Let's start with a glutamate. It sits on a helical face of our target, a DUF2299 domain-containing protein from Thermoprotei, with hydrophobic side chains and other charges close by. Facing it is an antibody Fv, which a script alters round by round. The structures and effects I describe are all computed, judged at a predicted interface, and none is measured.

Here is the target: MSKQPSREDIRRFLLDKISSLKKEIELYEFLLKILEQGLPGEESQAKQKDILEVRVDNKTIGLITKHTGGLNLKLTVDMPEKLFEPDSLSRRLKMLGDTIKLSVSSDEKGFIREVNVTGIASSIILDGALEILRQYVIDRYLLITSPKK

And here is the starting antibody: VH: DVQLQESGPSLVKPSQTLSLTCSVTGDSITSNGWSWIRKFPGNRLEYMGYVLYSGFTMYNPSLKSRISITRDTSKNQYYLDLNSVTTEDTATYYCANHGGAYWGQGTLVTVSA VL: DIVLTQSPATLSVTPGNSVSLSCRASQSVEVSLHWYQQKSHESPRLLIKYASRRVSGIPSRFSGSGSGTDFTLSINSVETEDFGMYFCQQTYEIPYTFGGGTKLEIK

Co-folded model of the target and the binder:
């Protein structure tokens, strides 16, 4: 190979950069949607509690959005679906009611992007489910990022 | 900084309701949950349950029909009511944030005739 | 309920020496295992969260290790201020439970 980057080297670099920027755009578009739904200075103070940032130390690892009868989680870190163990989360949520359902979407690399919880019977139960989901995400993140032995 | 303080009676008679208050100062409690934990004579700790700002509660099943944890968000206070106490409920009672980083100083409650 | 068994019940140590405290769970709690210190007449103090993550402000002589069912709290070069009770707690499932404690005392 020459000392200079090949055409394929340049192509690879550009494709990787485009992929990274697309992920950034998706995050900012999602944040913008949240901001528009809960504009500052209106009754949005009550609606600002519909959006919960999931943090470990000073790092945001996800955003949870409340909606009628359900929750949506968007992860802002790479979380392999296999290590997230959606069935374990589903069992914990069903402690709050048998109608609760979980769905998970992952990208082509097998990383979870979105988790949806539906079938929640009341607003009080919704807040319990939110706490279970929040804690579960933190626990899975810490399990995956913890030093081995 | 978050500070927690338990208050309530130090002596309760059997069959009565044990009622304690946790007063919270410092950072807002509106986005978090608060717990009650007790320590029996002999150094055994028991997690009793928690309440979220919304009023959602999760209780230790061993206490299920006797315990009530409530809050008054206008006063930044959380409450424990434990019904039908016996001498076996004698313990030091602590309030703590849900994550366990902040604890009150604890209050000893003796259940005695 | 998940039972946490701590051993030894009492551990006598001369200041300056190192010790290890054991916590064994009756079933896997993965890394959802936390360590507390409680000195006489004080509230519990969180030392280690999630098996190995030292809480801010806790001296570096404290460290935690383990996963699944077997966990260890290590104290390198014990200082006189370290004597007291040590408890493990699991938050893997409801009800959250504590171990019976290990008393660290001066030899």
């Amino acid at each position: 190979m020459s000392k200079q980057p090949s055409r394929e080297d340049i192509r690879r670099f550009l494709l990787d950069k485009i992929s990274s920027l697309k992920k950034e755009i998706e995050l900012y578009e999602f944040l913008l949607k949240i901001l528009e739904q809960g504009l500052p200075g209106e009754e949005s103070q009550a609606k600002q509690k519909d959006i919960l940032e999931v943090r470990v130390d000073n790092k945001t690892i996800g955003l949870i959005t409340k909606h009628t009868g359900g929750l949506n989680l968007k992860l802002t870190v790479d979380m392999p679906e296999k290590l997230f163990e959606p069935d374990s989360l589903s069992r914990r949520l069903k402690m709050l009611g048998d109608t609760i359902k979980l769905s998970v979407s992952s990208d082509e690399k097998g990383f979870i992007r979105e988790v949806n919880v539906t079938g929640i019977a009341s607003s009080i139960i919704l807040d319990g489910a939110l706490e279970i989901l929040r804690q579960y995400v933190i626990d899975r993140y810490l399990l995956i990022t913890s030093p081995k032995k | 900084d978050v500070q927690l303080q338990e208050s309530g009676p130090s002596l309760v008679k059997p069959s009565q309701t044990l009622s304690l208050t946790c007063s919270v100062t410092g950072d807002s409690i509106t986005s978090n949950g608060w717990s009650w934990i007790r320590k029996f004579p002999g150094n055994r700790l028991e997690y009793m349950g928690y309440v979220l700002y919304s009023g959602f509660t999760m209780y230790n099943p061993s206490l299920k029909s006797r315990i009530s944890i409530t809050r008054d968000t206008s006063k930044n206070q959380y409450y424990l009511d434990l019904n039908s106490v016996t001498t076996e409920d004698t313990a030091t009672y602590y309030c703590a944030n849900h994550g366990g980083a902040y604890w009150g100083q604890g209050t000893l409650v003796t259940v005695s005739a | 309920d998940i039972v946490l068994t701590q051993s030894p019940a009492t551990l006598s140590v001369t200041p300056g020496n190192s010790v290890s405290l054991s916590c064994r769970a009756s079933q896997s709690v993965e890394v959802s295992l936390h360590w507390y210190q409680q000195k006489s007449h004080e509230s519990p103090r969180l030392l280690i969260k999630y098996a190995s993550r030292r809480v801010s402000g806790i001296p570096s002589r404290f460290s935690g290790s383990g996963s699944g069912t077997d966990f260890t709290l290590s104290i390198n070069s014990v200082e006189t201020e370290d004597f007291g009770m040590y408890f493990c707690q699991q938050t893997y499932e409801i009800p959250y439970t504590f171990g019976g404690g290990t008393k660290l005392e001066i030899k």

Numbering runs sequentially along each chain, without an antibody numbering scheme. Our glutamate is target E131. Each round is compared with the best design so far, which I'll call the reference.

## Round 1: light-chain 30, 50 and 91

Given light-chain E30Y, Y50I and T91L, binding is predicted to drop sharply. In the reference, E30 forms a salt bridge with target R140, and Y50 hydrogen-bonds to target Q135 and D139. T91 has no consistent contact. The variant has no reliable pose. Tyrosine lacks the charge and isoleucine the hydroxyl, so either could be responsible, but we can't separate the changes.

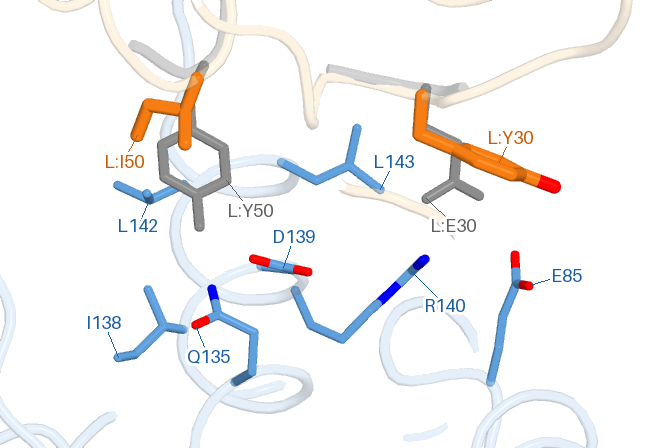
Light-chain Y50I and E30Y are laid onto the reference pose near target Q135, D139 and R140, with old side chains gray, new ones orange and target residues blue. The close-ups each come from a single predicted structure, whose polar contacts are dashed; the description keeps to bonds found in a majority of the models.

## Round 2: heavy-chain 53, light-chain 53 and 92

We score heavy-chain Y53R with light-chain R53N and Y92F. The verdict is a large predicted loss. Light-chain R53 pairs with target D57 and leans on target L142, and a short, neutral asparagine cannot keep that salt bridge. Heavy-chain Y53 only grazes target K49, while light-chain Y92 bonds to target R92 through the backbone. The new pose is uncertain, so the missing charge is only a suspect.

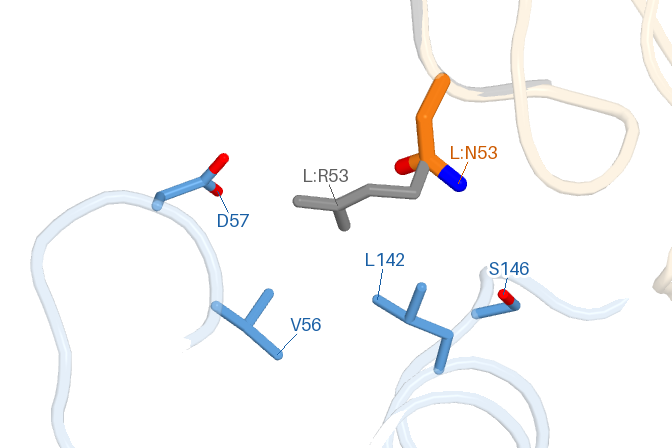
Light-chain R53N is laid onto the reference pose beside target D57 and L142.

## Round 3: light-chain 92

The expected effect on affinity of light-chain Y92D is strongly detrimental. That may surprise you, since an aspartate near target R92 sounds attractive. But the existing hydrogen bond runs through the backbone, and with aspartate the complex no longer settles into a clear arrangement. Perhaps the aromatic ring helps hold this CDR-L3 loop in shape.

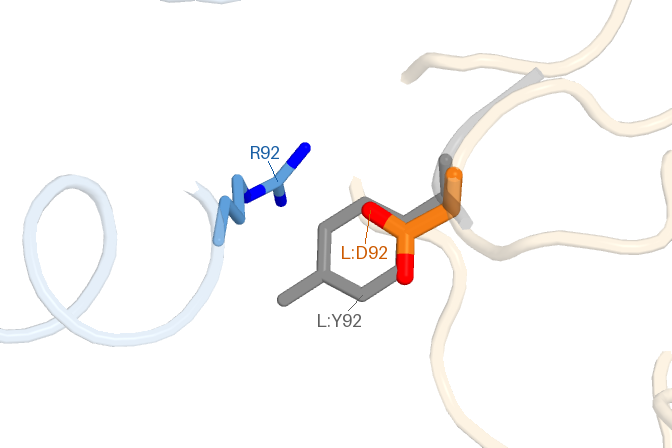
Light-chain Y92D is overlaid on the reference pose next to target R92.

## Round 4: heavy-chain 52, light-chain 32 and 52

With heavy-chain L52F and light-chain S32Q and S52D, predicted binding weakens greatly. Heavy-chain L52 rests against target E131, light-chain S32 just brushes target D139, and light-chain S52 has no regular partner. A phenyl ring might crowd E131, but without a dependable pose that is a guess. We still have our starting design as the reference.

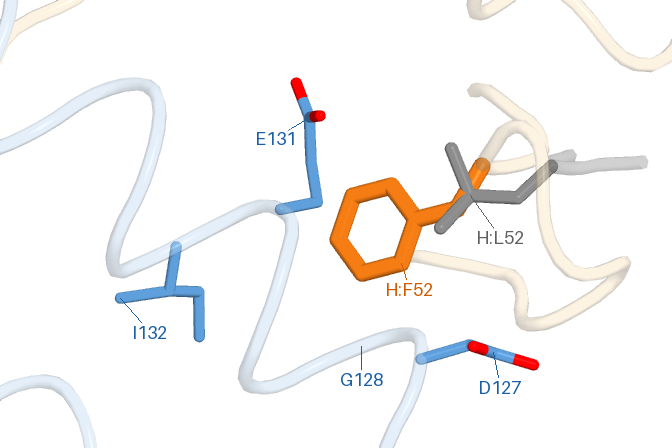
Heavy-chain L52F is placed on the reference pose among target D127, G128, E131 and I132.

## Round 5: light-chain 52

The predicted binding verdict for light-chain S52H is an improvement. Where serine made no lasting contact, histidine lies against target S146 and P147, in the loop beyond the helix. Flat rings often sit well on proline, and this added surface apparently outweighs a hydrogen bond lost elsewhere, between heavy-chain S54 and target D127. We carry H52 into the new reference.

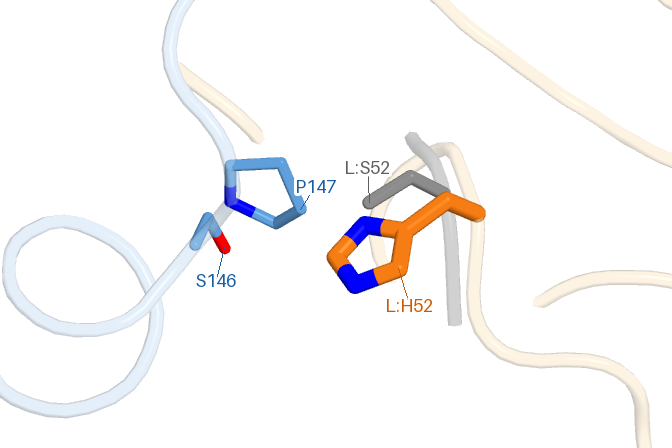
Light-chain S52H is shown with target S146 and P147.

## Round 6: heavy-chain 98, light-chain 32 and 92

What heavy-chain H98K and light-chain S32Q and Y92F do, basically, is boost predicted binding. In CDR-H3, histidine's hydrogen bond to target E131 gives way to a lysine that lies along the glutamate and forms a salt bridge. Light-chain Q32, longer than serine, now hydrogen-bonds to target D139 and presses against it. Light-chain F92 keeps the backbone bond to target R92, which needs no hydroxyl.

All three changes join the reference, and they share the credit. Notice that S32Q and Y92F each appeared earlier in a losing combination: a group's result says little about any one member.

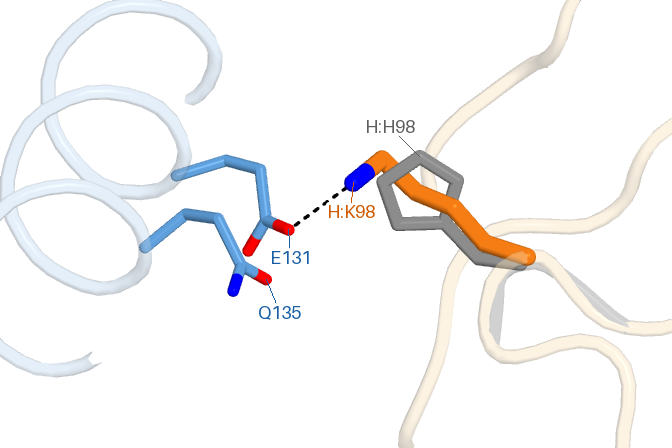
Heavy-chain H98K is shown with target E131 and Q135.

## Round 7: heavy-chain 55 and 98, light-chain 50

Given heavy-chain G55N and K98H plus light-chain Y50L, modelled binding falls steeply. Heavy-chain G55 only skims target I124. Returning to histidine gives up the lysine's salt bridge to target E131, and leucine cannot supply light-chain Y50's hydrogen bonds to target Q135 and D139. Any of these could matter, and no trustworthy pose emerges to tell us which.

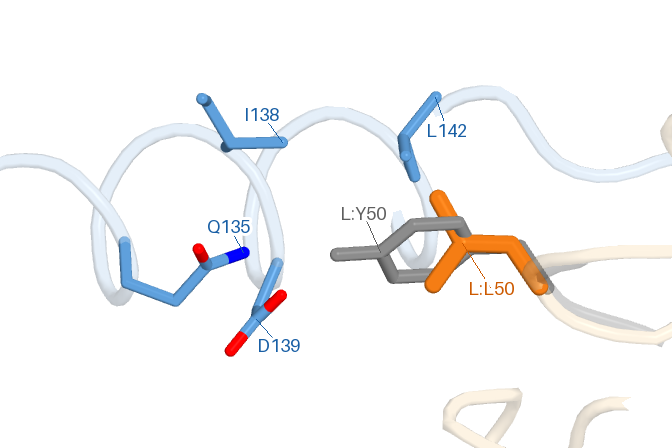
Light-chain Y50L is laid onto the reference pose near target Q135, D139 and L142.

## Round 8: heavy-chain 52, light-chain 30 and 50

Next we score heavy-chain L52Y with light-chain E30I and Y50K. The verdict is a heavy predicted loss, with the pose unresolved. You might expect lysine to suit target D139, but it lacks the ring that Y50 lays against target D139 and L142. Meanwhile, isoleucine removes the charge facing target R140, and tyrosine adds bulk beside target E131. The cause could lie with any of them.

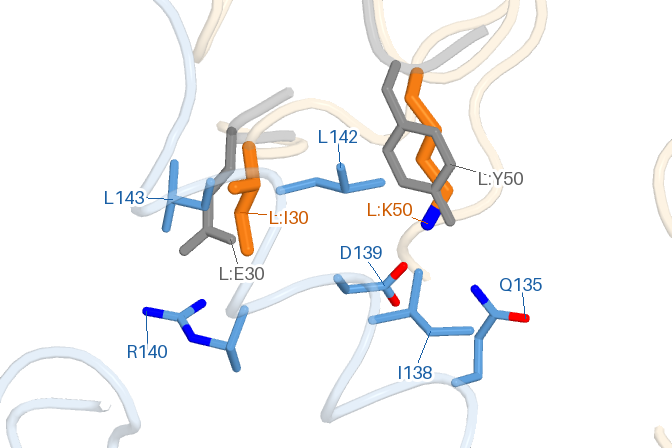
Light-chain Y50K and E30I are overlaid on the reference pose near target D139, R140, L142 and L143.

## Round 9: heavy-chain 54, light-chain 31 and 50

For heavy-chain S54P with light-chain V31T and Y50F, the expected effect on affinity is severely detrimental. These look like modest changes, yet the binder's placement becomes uncertain. Phenylalanine drops the hydroxyl that suits target Q135 and D139. Threonine puts a polar group where valine touches target L143, and proline may constrain CDR-H2 where serine meets target D127.

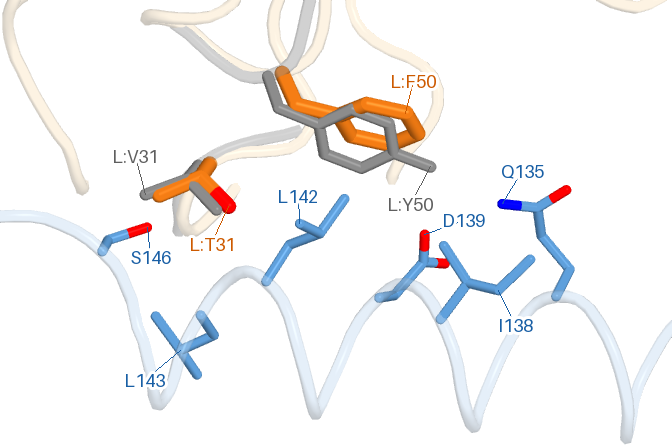
Light-chain Y50F and V31T are placed on the reference pose near target Q135, D139, L142 and L143.

## Round 10: heavy-chain 52 and 98, light-chain 50

With heavy-chain L52Y and K98H and light-chain Y50H, computed binding weakens a great deal, and there is no firm pose to inspect. Both heavy-chain changes alter residues that meet target E131. On the light chain, histidine offers a polar ring, but may be too short to reach target Q135 and D139 as tyrosine does. Replacing Y50 has fared badly each time, though always alongside other changes.

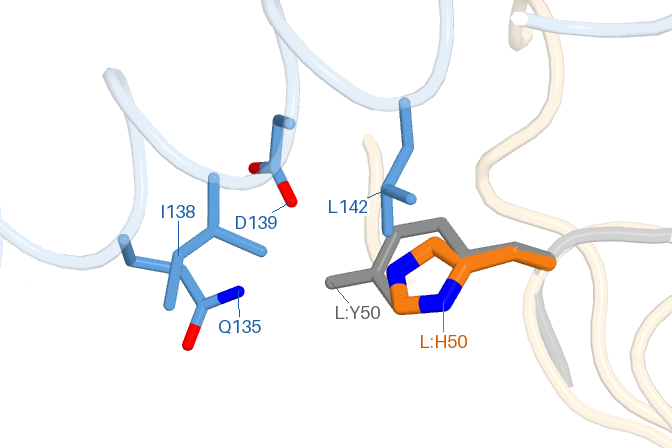
Light-chain Y50H is laid onto the reference pose beside target Q135, D139 and L142.

## Round 11: light-chain 30

The predicted binding verdict for light-chain E30F is much worse. This time we have a pose. Phenylalanine lies against target R140 and L143 and removes the glutamate's like-charge encounter with target E85, but the salt bridge to R140 is gone. Elsewhere, light-chain V31 gains contact with target L142, while light-chain Y50 loses its packing against target D139. I infer that the salt bridge is worth more than the ring, which also fits the losses involving E30Y and E30I.

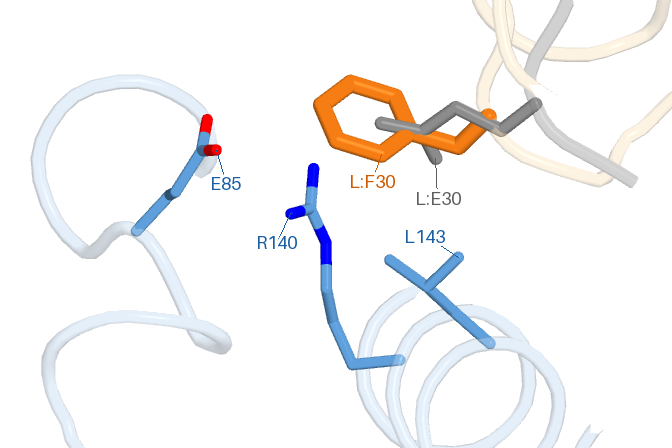
Light-chain E30F is shown with target E85, R140 and L143.

## Round 12: heavy-chain 56

What heavy-chain F56L does, basically, is reduce predicted binding by a wide margin. The phenylalanine, in CDR-H2, covers target L96, I124 and G128. Leucine is hydrophobic too, yet yields no convincing pose. Glycine leaves an open spot on a helix, and a broad, flat ring probably fills it better than a smaller, branched side chain.

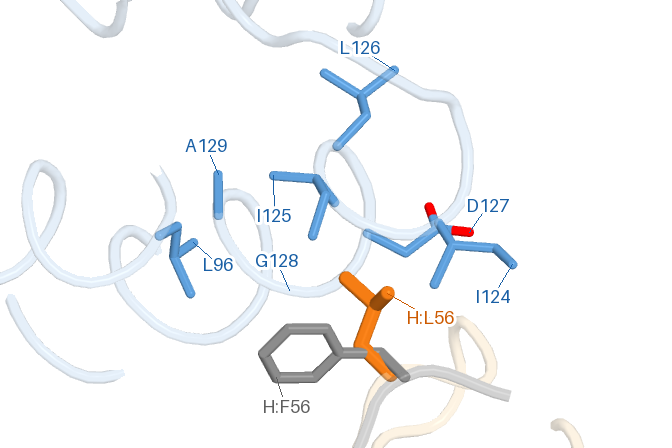
Heavy-chain F56L is overlaid on the reference pose near target L96, I124, I125 and G128.

## Round 13: heavy-chain 55

Given heavy-chain G55I, binding is predicted to drop markedly. Isoleucine makes real contact with target I124, which glycine hardly reached, so the contacts don't explain the result. Possibly this turn needs a backbone shape that glycine adopts most easily, an idea consistent with the earlier loss involving G55N.

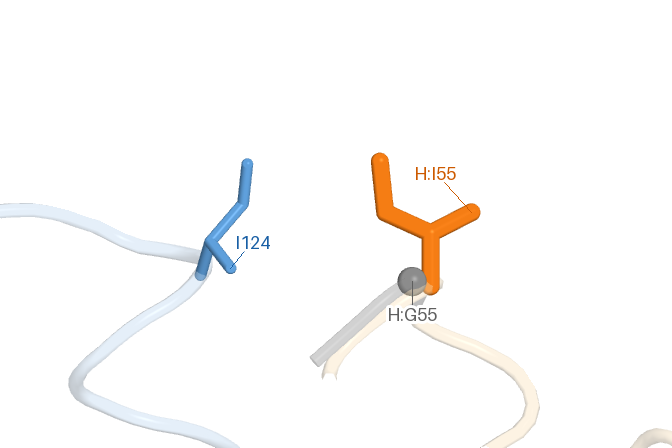
Heavy-chain G55I is shown beside target I124.

## Round 14: heavy-chain 50, 52 and 56

We score heavy-chain Y50N, L52I and F56L together. The verdict is a large predicted loss, with no settled pose. Heavy-chain Y50 sits at the fringe of target E131, and L52 lies against it. F56L was already costly alone, presumably by giving up the ring over target L96, I124 and G128, so we learn little about its companions. The round 6 design remains the reference.

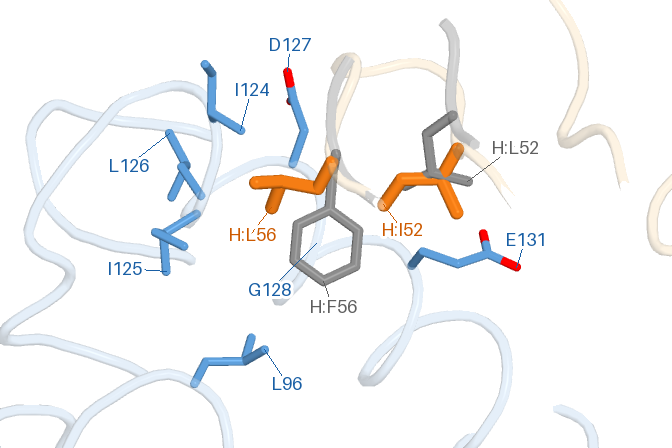
Heavy-chain F56L and L52I are placed on the reference pose near target L96, I124, G128 and E131.

## Round 15: heavy-chain 34 and 57, light-chain 31

The expected effect on affinity of heavy-chain W34L and T57A with light-chain V31I is beneficial. Valine touched target L143, and the slightly larger isoleucine spans both L142 and L143, a natural hydrophobic match. Neither heavy-chain position contacts the target consistently, before or after. Still, heavy-chain N32 now rests against target R134, perhaps because the loop adjusts. We can't credit one change, and we keep all three.

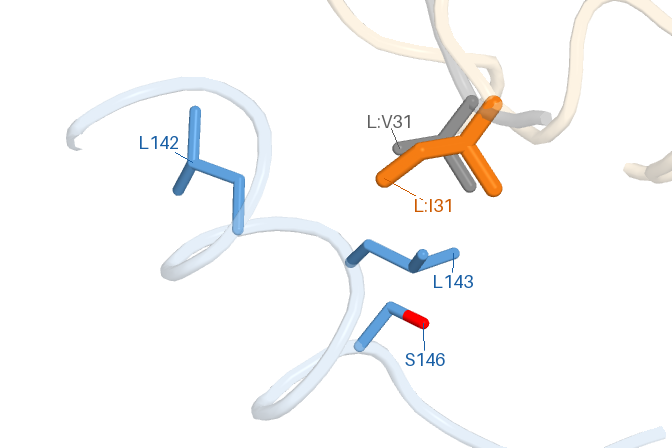
Light-chain V31I is shown with target L142, L143 and S146.

## What the target asks for

The round 15 design is the best overall, with a confidently modelled interface and predicted binding far better than at the start. It carries heavy-chain W34L, T57A and H98K, and light-chain V31I, S32Q, S52H and Y92F.

Here is its sequence: VH: DVQLQESGPSLVKPSQTLSLTCSVTGDSITSNGLSWIRKFPGNRLEYMGYVLYSGFAMYNPSLKSRISITRDTSKNQYYLDLNSVTTEDTATYYCANKGGAYWGQGTLVTVSA VL: DIVLTQSPATLSVTPGNSVSLSCRASQSVEIQLHWYQQKSHESPRLLIKYAHRRVSGIPSRFSGSGSGTDFTLSINSVETEDFGMYFCQQTFEIPYTFGGGTKLEIK

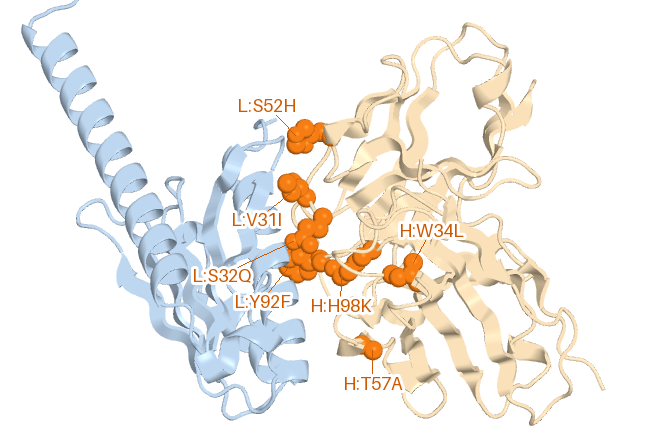
The whole final complex is shown with the target pale blue, the binder pale orange and the changed side chains as orange spheres.

So what do the predictions favor? The clearest lessons come from single changes. They favor phenylalanine at heavy-chain 56 over the target's L96, I124 and G128 patch, with glycine next door at 55. On the light chain, they favor glutamate at 30 for target R140, histidine at 52 for target S146 and P147, and an aromatic residue at 92 beside target R92.

The combined changes suggest the rest. Target E131 suits lysine at heavy-chain 98 and leucine at heavy-chain 52. Target Q135 and D139 suit light-chain Y50, with light-chain Q32 also bonding to D139. Target L142 and L143 suit isoleucine at light-chain 31, and target D57 suits light-chain R53.

As for what to avoid, the predictions argue against trading the R140 salt bridge for hydrophobic contact, shrinking the heavy-chain 56 ring, adding bulk at heavy-chain 55, or putting aspartate at light-chain 92. More tentatively, they argue against replacing light-chain Y50.